# Antibody Fv design against a Flavobacteriaceae LuxR-type regulator

A phenylalanine on a short loop, surrounded by side chains from both antibody chains, was the most distinctive residue of this site. The target was a LuxR C-terminal-related transcriptional regulator from Flavobacteriaceae, possibly a single domain of it. Every structure and change in binding described here was computed, not measured.

Target sequence: MNSQELAYSIKSLTPKEKSIVELIVLGNSTKQIAEKLFNSKRTIDTHRQNIAVKFNRCGQGRLFLFLIENKSRILKMLAPTTPPAFINNMNQSQYDSFSY

Starting Fv: VH: DVQLQESGPSLVKPSQTLSLTCSVTGDSDSIDVLSWIRKFPGNRLEYMGYVLLLGSTHYNPSLKSRISITRDTSKNQYYLDLNSVTTEDTATYYCANMSRGYWGQGTLVTVSA VL: DIVLTQSPATLSVTPGNSVSLSCRASQSVDELLHWYQQKSHESPRLLIKYASTLESGIPSRFRGRGRGTRFRLSINSVETEDFGMYFCQQSQSDHRTFGGGTKLEIK

This is the structural model for those sequences.
């Protein structure tokens, strides 16, 4: 998947789906994600299936493998990259605290 | 062994931005999801939103136009900013990891002219 | 929003008696319903997760049950330390909501 396709897939994620992708790439199992987001494994599995469709990685282990293999690119793209107009006055150090 | 503590002004004027800090001490690595909740006079609780370790957020739809929740990993601090407040925003504000049952002691913020 | 309706609004009980508090959801929340206690000037205290799982350190006289839209919190042999507010909270949706609370007070 090239950078434009990856950026499009990430942009298409809901806030919940972004939270789940972040937790996957940080090494959390479905059970751990459910516990951290105060949800059920079944609901998290449903969200993972929907995410797999958006990344065109449906099938056992395909989404997980893709996200792990591309961890650093995905983490960069999950970080805020578009400043709203009111952010022009923000302290740059606040933005840089997202670095990983 | 995690402790959460809210801090910030106790009085804010209408139309200003309410800004609060949640400081985490103890085993701060156990805080991966940090939520803000408020309790209005009359004992009504309202979930406001959460932020994850790398900055992914979820906000209460009724607050989405006015709220920002952020974090600073270098200081183990989380921030709540609520724009354009009115007297209806007067409440006790809590930071929490809800699924693990860790709550700060709460801070009362009064919005008054 | 998923609305949680708690009843009764106030429940008066003599210590030693048992009580049951109700929480009804406007749509199914499966088992994703949690119970909190809040005493005056204190933070909410998580009692029960996922309808029925008792949190560590919570006395066994507390018991939760239910699934879908109807939930109950039971307190066997109420003790004086149990008086205060009780809230249910759902996490089925990302927009988590709380019930209006039940005040448990001494009769």
């Amino acid at each position: 998947m090239n950078s434009q396709e990856l950026a499009y897939s990430i942009k298409s994620l809901t806030p919940k789906e972004k939270s789940i992708v972040e937790l996957i790439v940080l090494g959390n199992s479905t059970k751990q994600i459910a516990e951290k987001l105060f949800n059920s494994k079944r609901t998290i599995d449903t969200h993972r299936q929907n995410i797999a469709v958006k990344f065109n990685r449906c099938g056992q282990g395909r989404l997980f493998l893709f996200l792990i293999e591309n961890k650093s690119r995905i983490l960069k793209m999950l970080a805020p990259t578009t400043p709203p107009a009111f952010i022009n006055n923000m302290n740059q150090s606040q933005y840089d605290s997202f670095s990983y | 062994d995690v402790q959460l503590q809210e801090s910030g002004p106790s009085l804010v004027k209408p139309s200003q931005t309410l800004s609060l800090t949640c400081s985490v001490t103890g085993d701060s690595d156990s805080i991966d999801v940090l939520s803000w909740i408020r309790k209005f006079p009359g004992n009504r609780l309202e979930y406001m939103g959460y932020v994850l370790l790398l900055g992914s957020t979820h906000y209460n739809p009724s607050l989405k136009s006015r709220i920002s929740i952020t974090r600073d990993t270098s200081k183990n601090q989380y921030y709540l900013d609520l724009n354009s407040v009115t007297t209806e925003d007067t409440a006790t504000y809590y930071c929490a990891n809800m699924s693990r049952g860790y709550w700060g002691q709460g801070t009362l913020v009064t919005v008054s002219a | 929003d998923i609305v949680l309706t708690q009843s009764p609004a106030t429940l008066s009980v003599t210590p030693g008696n048992s009580v049951s508090l109700s929480c009804r959801a406007s749509q199914s929340v499966d088992e994703l319903l949690h119970w909190y206690q809040q005493k005056s000037h204190e933070s909410p205290r998580l009692l029960i997760k996922y309808a029925s799982t008792l949190e560590s350190g919570i006395p066994s006289r507390f018991r939760g049950r239910g699934r879908g839209t109807r939930f109950r919190l039971s307190i066997n042999s109420v003790e004086t330390e149990d008086f205060g507010m009780y809230f249910c909270q759902q996490s089925q949706s990302d927009h988590r909501t709380f019930g209006g609370g039940t005040k448990l007070e001494i009769k």

HC and LC mark the antibody's heavy and light chains, each numbered sequentially, and residues without a prefix belong to the target. The phenylalanine, F38, lay among CDR-H3 and several LC residues, while CDR-H2 covered the helix carrying S19 and E22. Each mutant was built on the baseline, the best design up to that point.

## 1. HC L52N and HC S99E

Compared with the baseline, HC L52N with HC S99E was predicted to reduce affinity sharply. HC L52 had packed against S19, E22 and L23, while HC S99 touched F38 and hydrogen-bonded to the E35 backbone. The mutant could not be placed reliably on the target, so neither change could be blamed alone.

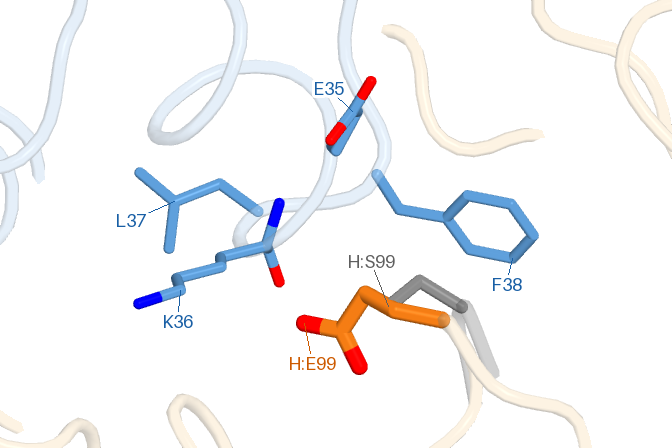
HC S99E laid onto the earlier pose near E35, K36 and F38, with the old side chain gray, the new one orange and target residues blue. In every panel, a dashed line is a polar contact in that particular model; the text goes by what most predictions agree on, which may be fewer bonds.

## 2. HC V33A and HC M98L

HC V33A and HC M98L yielded a looser binder in the model. Alanine hardly reached K36, which valine had rested against, whereas leucine kept methionine's contact with F38. HC L52 picked up L37. Thinner packing on K36 was a plausible cause, though it was not tested separately.

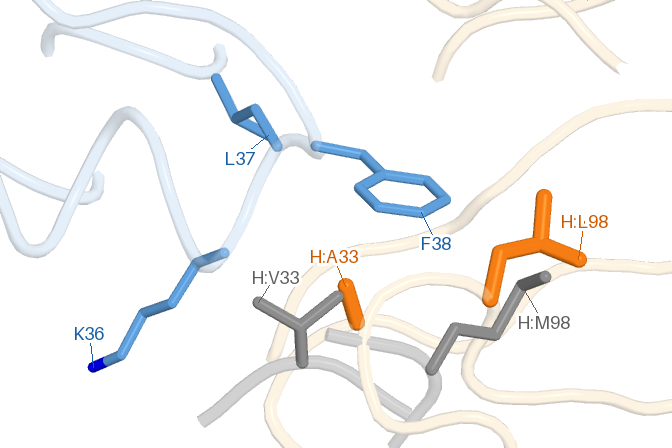
HC M98L and HC V33A beside K36, L37 and F38.

## 3. HC G55K, HC S56L and LC S91G

The mutant with HC G55K, HC S56L and LC S91G was expected to bind far more weakly than the baseline. No dependable pose emerged. HC G55 had only grazed E22, but HC S56 had hydrogen-bonded to it, and LC S91 to the F38 backbone. Both serine hydroxyls were removed, which may have cost anchors in separate parts of the site.

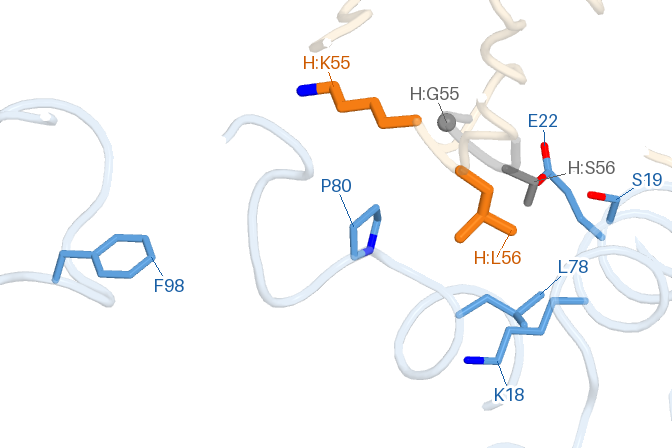
HC S56L and HC G55K near K18, S19 and E22.

## 4. HC Y50W

The predicted affinity of HC Y50W trailed the baseline's by a wide margin. Tyrosine had hydrogen-bonded to S19 and packed against L37, whereas tryptophan merely brushed S19. The pose moved, and HC S56 lost its backbone bond to E22. The larger ring, lacking a hydroxyl, apparently fitted this spot poorly.

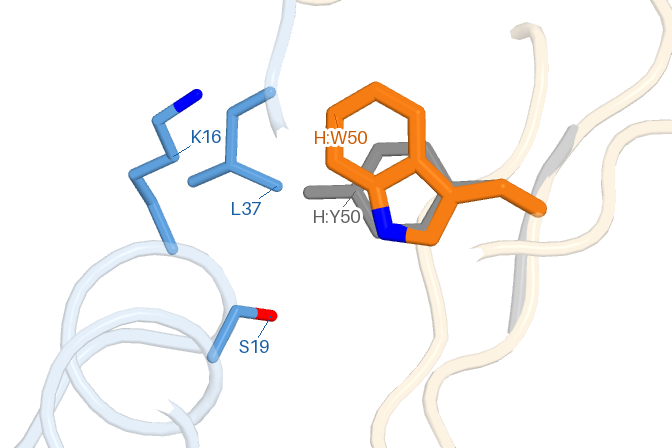
HC Y50W near K16, S19 and L37, with the old binder laid onto the new pose.

## 5. HC V33P, HC L52I and HC S99D

HC V33P, HC L52I and HC S99D came out much weaker than the baseline in the prediction. The original residues had met K36, the E22 helix, and E35 and F38, respectively. Proline restricts the backbone, isoleucine branches close to it and aspartate adds charge, but without a trustworthy pose these effects could not be separated.

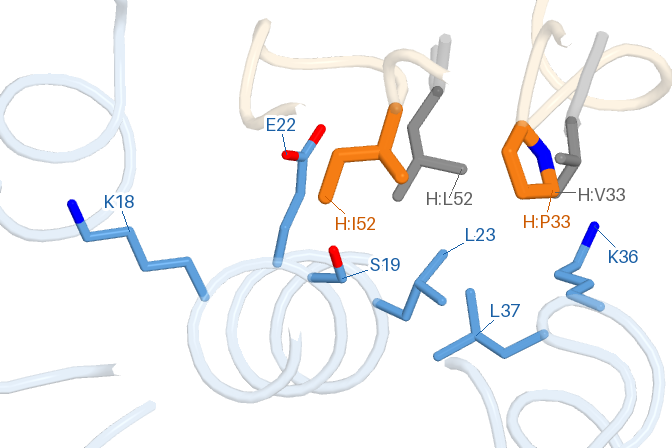
HC L52I and HC V33P near E22, L23, K36 and L37.

## 6. HC S99K and LC S91I

HC S99K with LC S91I seemed to hurt predicted binding badly. Lysine lay against E35 and K36, and isoleucine against F38 and N39, but the serines' hydrogen bonds to the target backbone were gone. The pose shifted, and new contacts with K16, L37 and N39 apparently did not offset those losses or that of the HC S56 backbone bond to E22.

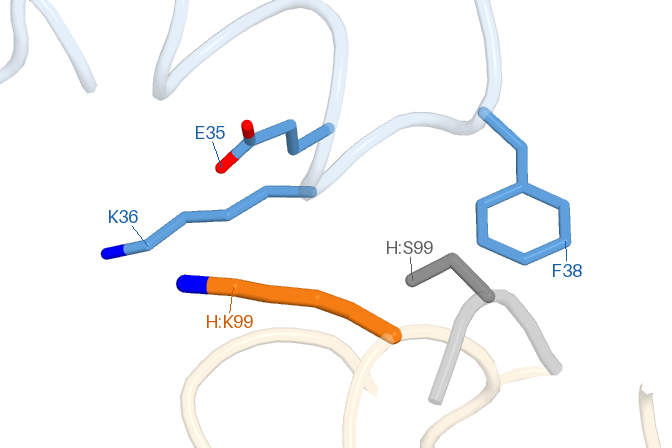
HC S99K beside E35, K36 and F38.

## 7. LC Y50G

LC Y50G was predicted to lower affinity relative to the baseline. Tyrosine had packed on F38 and hydrogen-bonded to the N39 backbone, while glycine made no lasting contact. LC S91 found a backbone bond to N39 in the shifted pose, which presumably could not replace the missing ring.

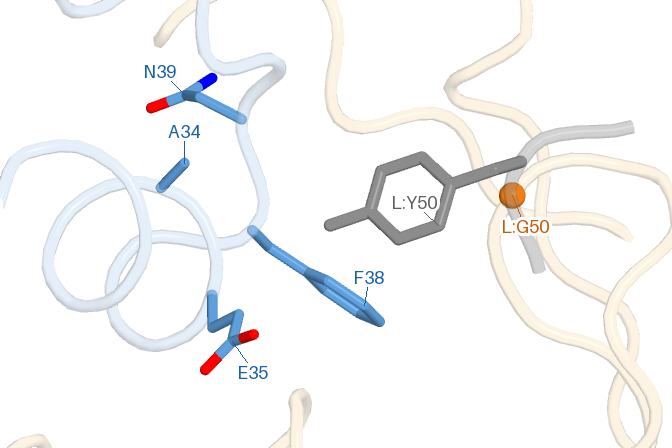
LC Y50G near A34, E35, F38 and N39.

## 8. HC Y50K

HC Y50K gave a looser modelled binder. Lysine made no hydrogen bond to S19 and scarcely reached L37. As with tryptophan, the HC S56 backbone bond to E22 also disappeared, suggesting that tyrosine helped seat the rest of CDR-H2.

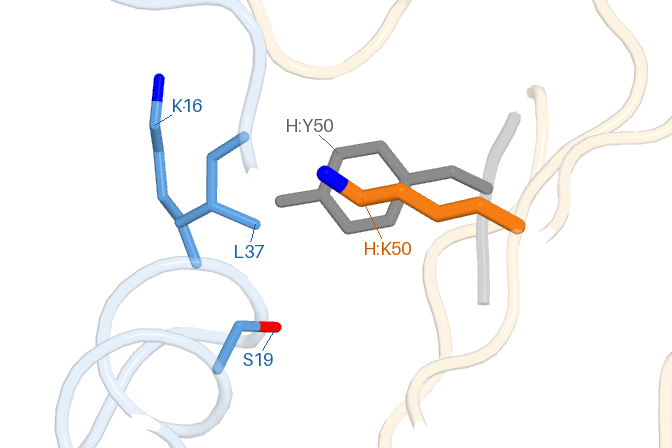
HC Y50K near K16, S19 and L37.

## 9. HC S99E, LC D94L and LC R96K

The mutant combining HC S99E, LC D94L and LC R96K was expected to bind less well than the baseline. Glutamate lost serine's bond to the E35 backbone, leucine touched K16 without the salt bridge, and lysine traded arginine's bond to the L37 backbone for packing on F38. The pose moved, and new backbone bonds from LC S91 and LC Q92 to N39 seemed not to compensate.

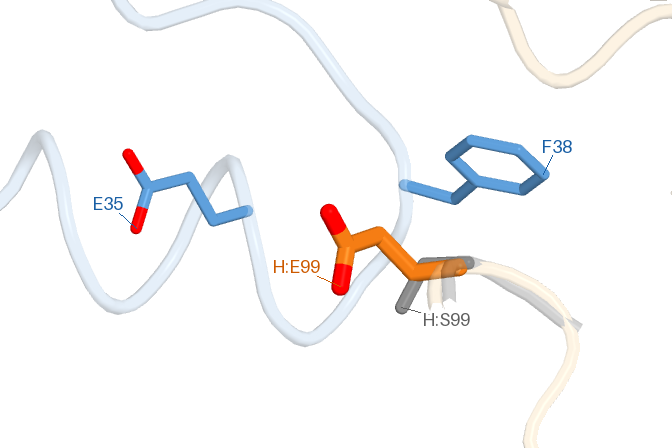
HC S99E beside E35 and F38, with the old binder laid onto the new pose.

## 10. LC D94S

The computed affinity of LC D94S roughly equalled the baseline's. Serine gave up the salt bridge to K16 and nearly all contact with it. That ion pair therefore seemed to contribute little, as is common when water competes for the charges.

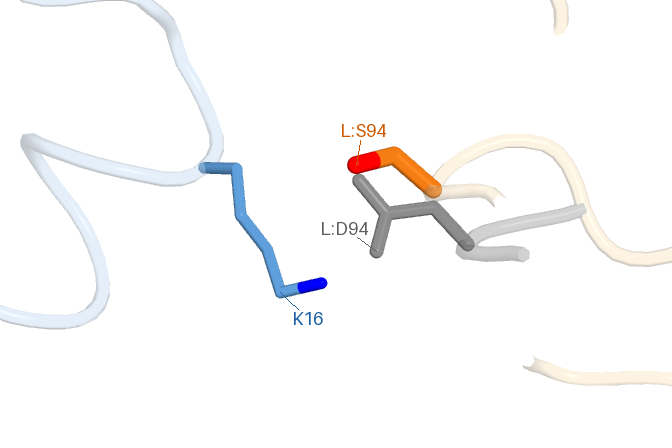
LC D94S beside K16.

## 11. HC H58N

HC H58N was predicted to be stronger than the baseline. Histidine had made no consistent contact, whereas the smaller asparagine settled against P15, probably extending the interface at the start of that helix. This mutant became the baseline.

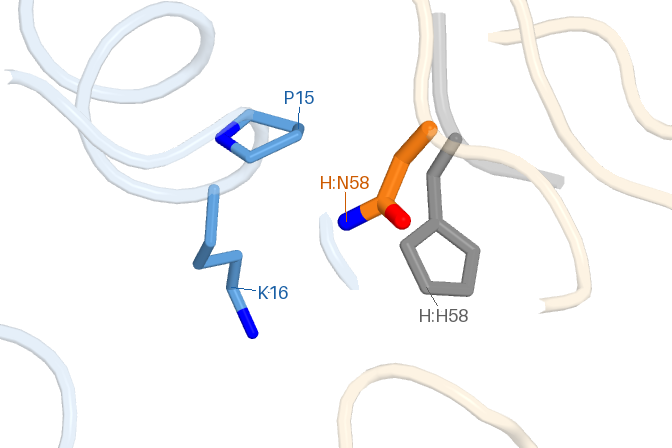
HC H58N near P15 and K16.

## 12. HC L53E and HC S56T

HC L53E with HC S56T seemed to help binding in the model. Glutamate made a backbone hydrogen bond to E22, which leucine had only skimmed in the baseline. Threonine kept serine's bonds to E22 and added packing on K18 and S19, plausibly through its extra methyl group. The pose shifted, and both changes were carried forward with the credit undivided.

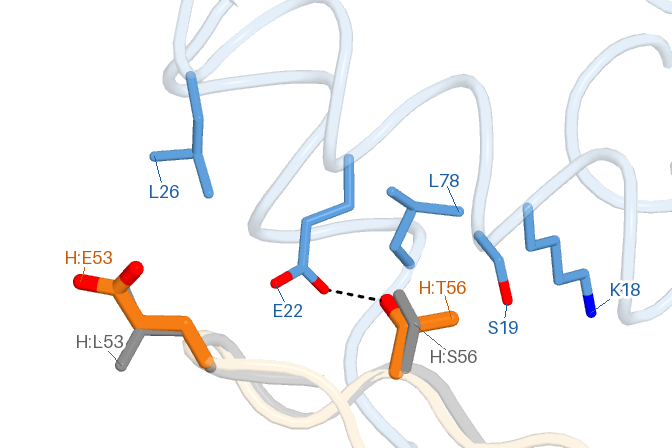
HC S56T and HC L53E near K18, S19, E22 and L26, with the old binder laid onto the new pose.

## 13. HC S28V, HC M98D and LC L32V

Together, HC S28V, HC M98D and LC L32V were predicted to enhance affinity over the baseline. HC position 28 stayed out of steady contact, and aspartate packed on F38 as methionine had. The shorter LC V32 drew back from N39 and S40, while LC Y50 gained packing on N39 and LC Q92 a hydrogen bond to T43. Trimming the leucine may have let its neighbours approach, though no mutant isolated it. All three changes entered the baseline.

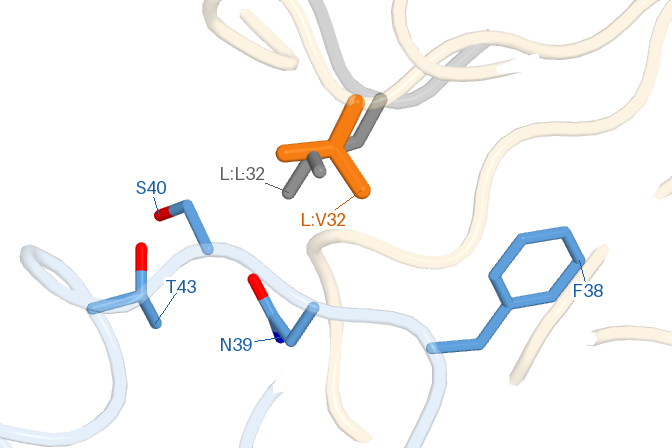
LC L32V near F38, N39, S40 and T43.

## 14. HC S99R

HC S99R yielded a predicted binder about equivalent to the baseline. Arginine packed along E35, K36 and F38, but the bond to the E35 backbone and the salt bridge from HC D32 to K36 were lost. HC T70 and HC Y79 also met F86, outside the main site. Gains and losses may have cancelled, and serine stayed.

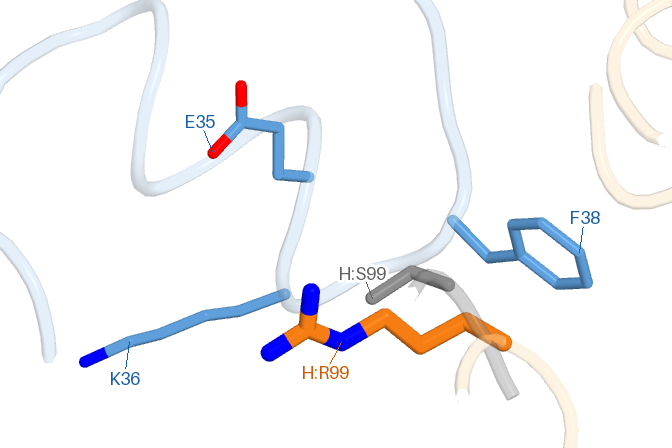
HC S99R beside E35, K36 and F38.

## 15. HC N58V and HC S99M

The mutant with HC N58V and HC S99M was expected to bind much more weakly than the baseline. Valine still touched P15, and methionine lay on E35 and F38 without serine's hydrogen bond. The pose shifted, and HC Y50 lost its packing on S19. Since arginine had dropped the same bond harmlessly, its loss alone was an unlikely explanation.

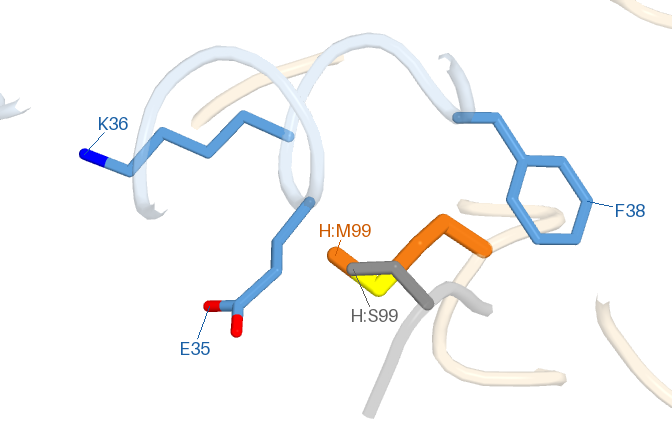
HC S99M beside E35, K36 and F38.

## 16. LC Y50F

The modelled affinity of LC Y50F about matched the baseline's. Phenylalanine kept the packing on F38 and N39 but lost the bond to the N39 backbone. Set beside the glycine mutant, this suggested that the ring mattered more than the hydroxyl. Tyrosine was retained.

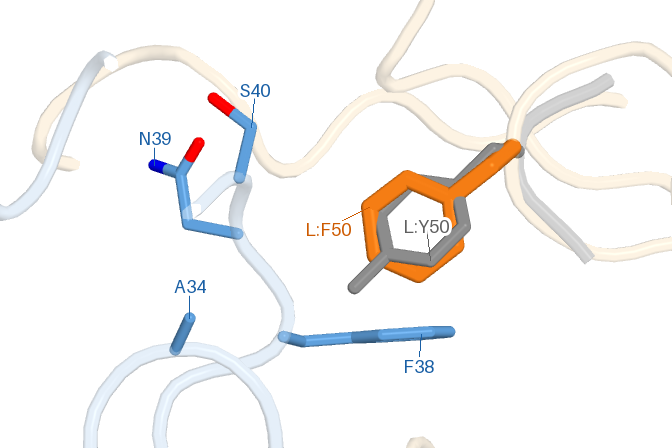
LC Y50F near F38, N39 and S40.

## 17. HC L54I and HC S99D

HC L54I with HC S99D was computed to be far weaker than the baseline. Isoleucine held on to E22 and L75 but exchanged L26 for L78, and HC T56 lost its backbone bond to E22. Aspartate touched F38 but no longer bonded to E35, whose own negative charge may have repelled it. Either change could have been responsible.

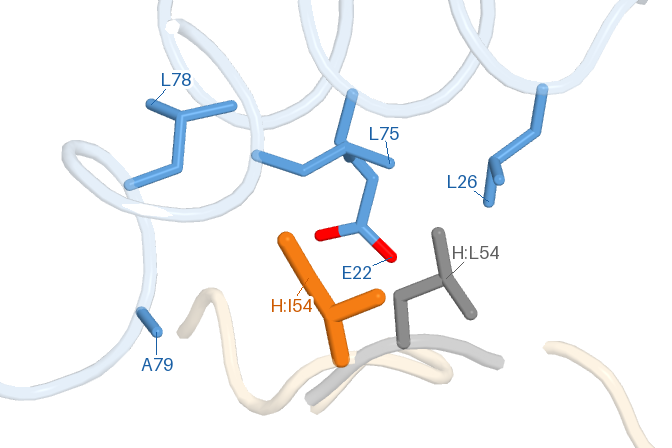
HC L54I among E22, L26, L75 and L78.

## 18. HC E53D, LC D30T and LC R96Y

HC E53D, LC D30T and LC R96Y seemed to hurt predicted binding. HC E53 had by then only grazed E22 and L26, and aspartate grazed just E22. Threonine dropped a faint contact with R42, tyrosine preserved the bond to the L37 backbone, and LC L46 gained packing on F38. These small differences did not explain the decline.

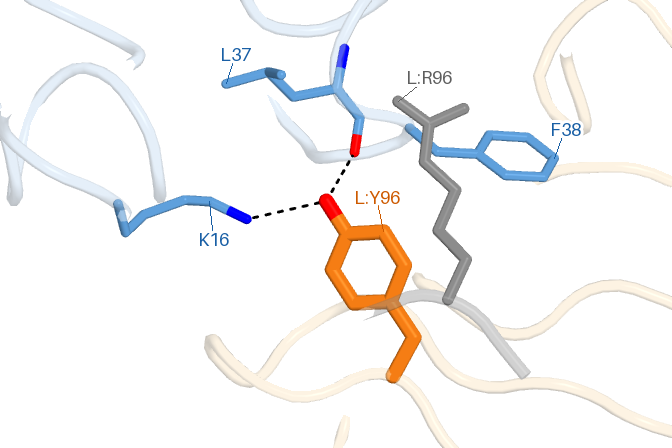
LC R96Y near K16, L37 and F38.

## The final design

The best design was mutant 13, which carried HC S28V, HC L53E, HC S56T, HC H58N, HC M98D and LC L32V. It was predicted to bind far better than the starting Fv, with a confidently modelled interface.

Final Fv: VH: DVQLQESGPSLVKPSQTLSLTCSVTGDVDSIDVLSWIRKFPGNRLEYMGYVLELGTTNYNPSLKSRISITRDTSKNQYYLDLNSVTTEDTATYYCANDSRGYWGQGTLVTVSA VL: DIVLTQSPATLSVTPGNSVSLSCRASQSVDEVLHWYQQKSHESPRLLIKYASTLESGIPSRFRGRGRGTRFRLSINSVETEDFGMYFCQQSQSDHRTFGGGTKLEIK

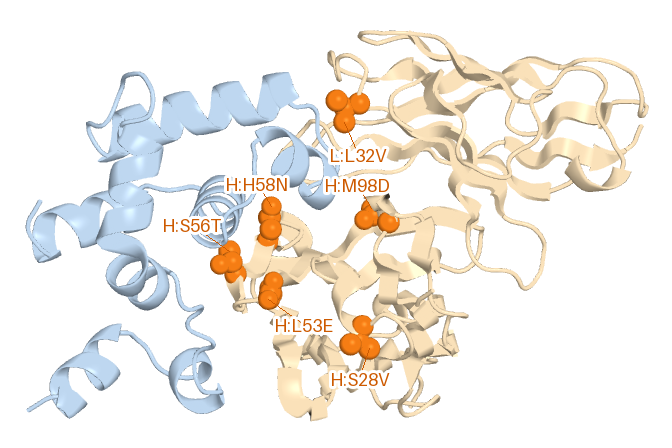
The final complex, with the target pale blue, the binder pale orange and side chains that differ from the start as orange spheres.

## What the predictions favor

Around F38 and N39, the predictions favored an aromatic ring at LC 50, either tyrosine or phenylalanine. The best design also bonded to the target backbone through HC S99, LC S91 and LC R96. Arginine was tolerated at HC 99, while acids, lysine and methionine there appeared only in poorer mutants, always alongside other changes.

Along the helix from P15 to L26, they favored tyrosine at HC 50 for S19 and L37, asparagine at HC 58 for P15, and a small hydroxyl side chain at HC 56 for E22. Threonine there, paired with HC E53, did best. Leucines at HC 52 and HC 54 covered L23, L26 and L75, and HC V33 packed on K36, although replacements for these were tested only in combination.

The salt bridge to K16 appeared dispensable. The clearest things to avoid were tryptophan or lysine at HC 50 and removal of the ring at LC 50. Loss of the backbone bond from HC 56 to E22 was a recurring warning sign in mutants predicted to bind more weakly.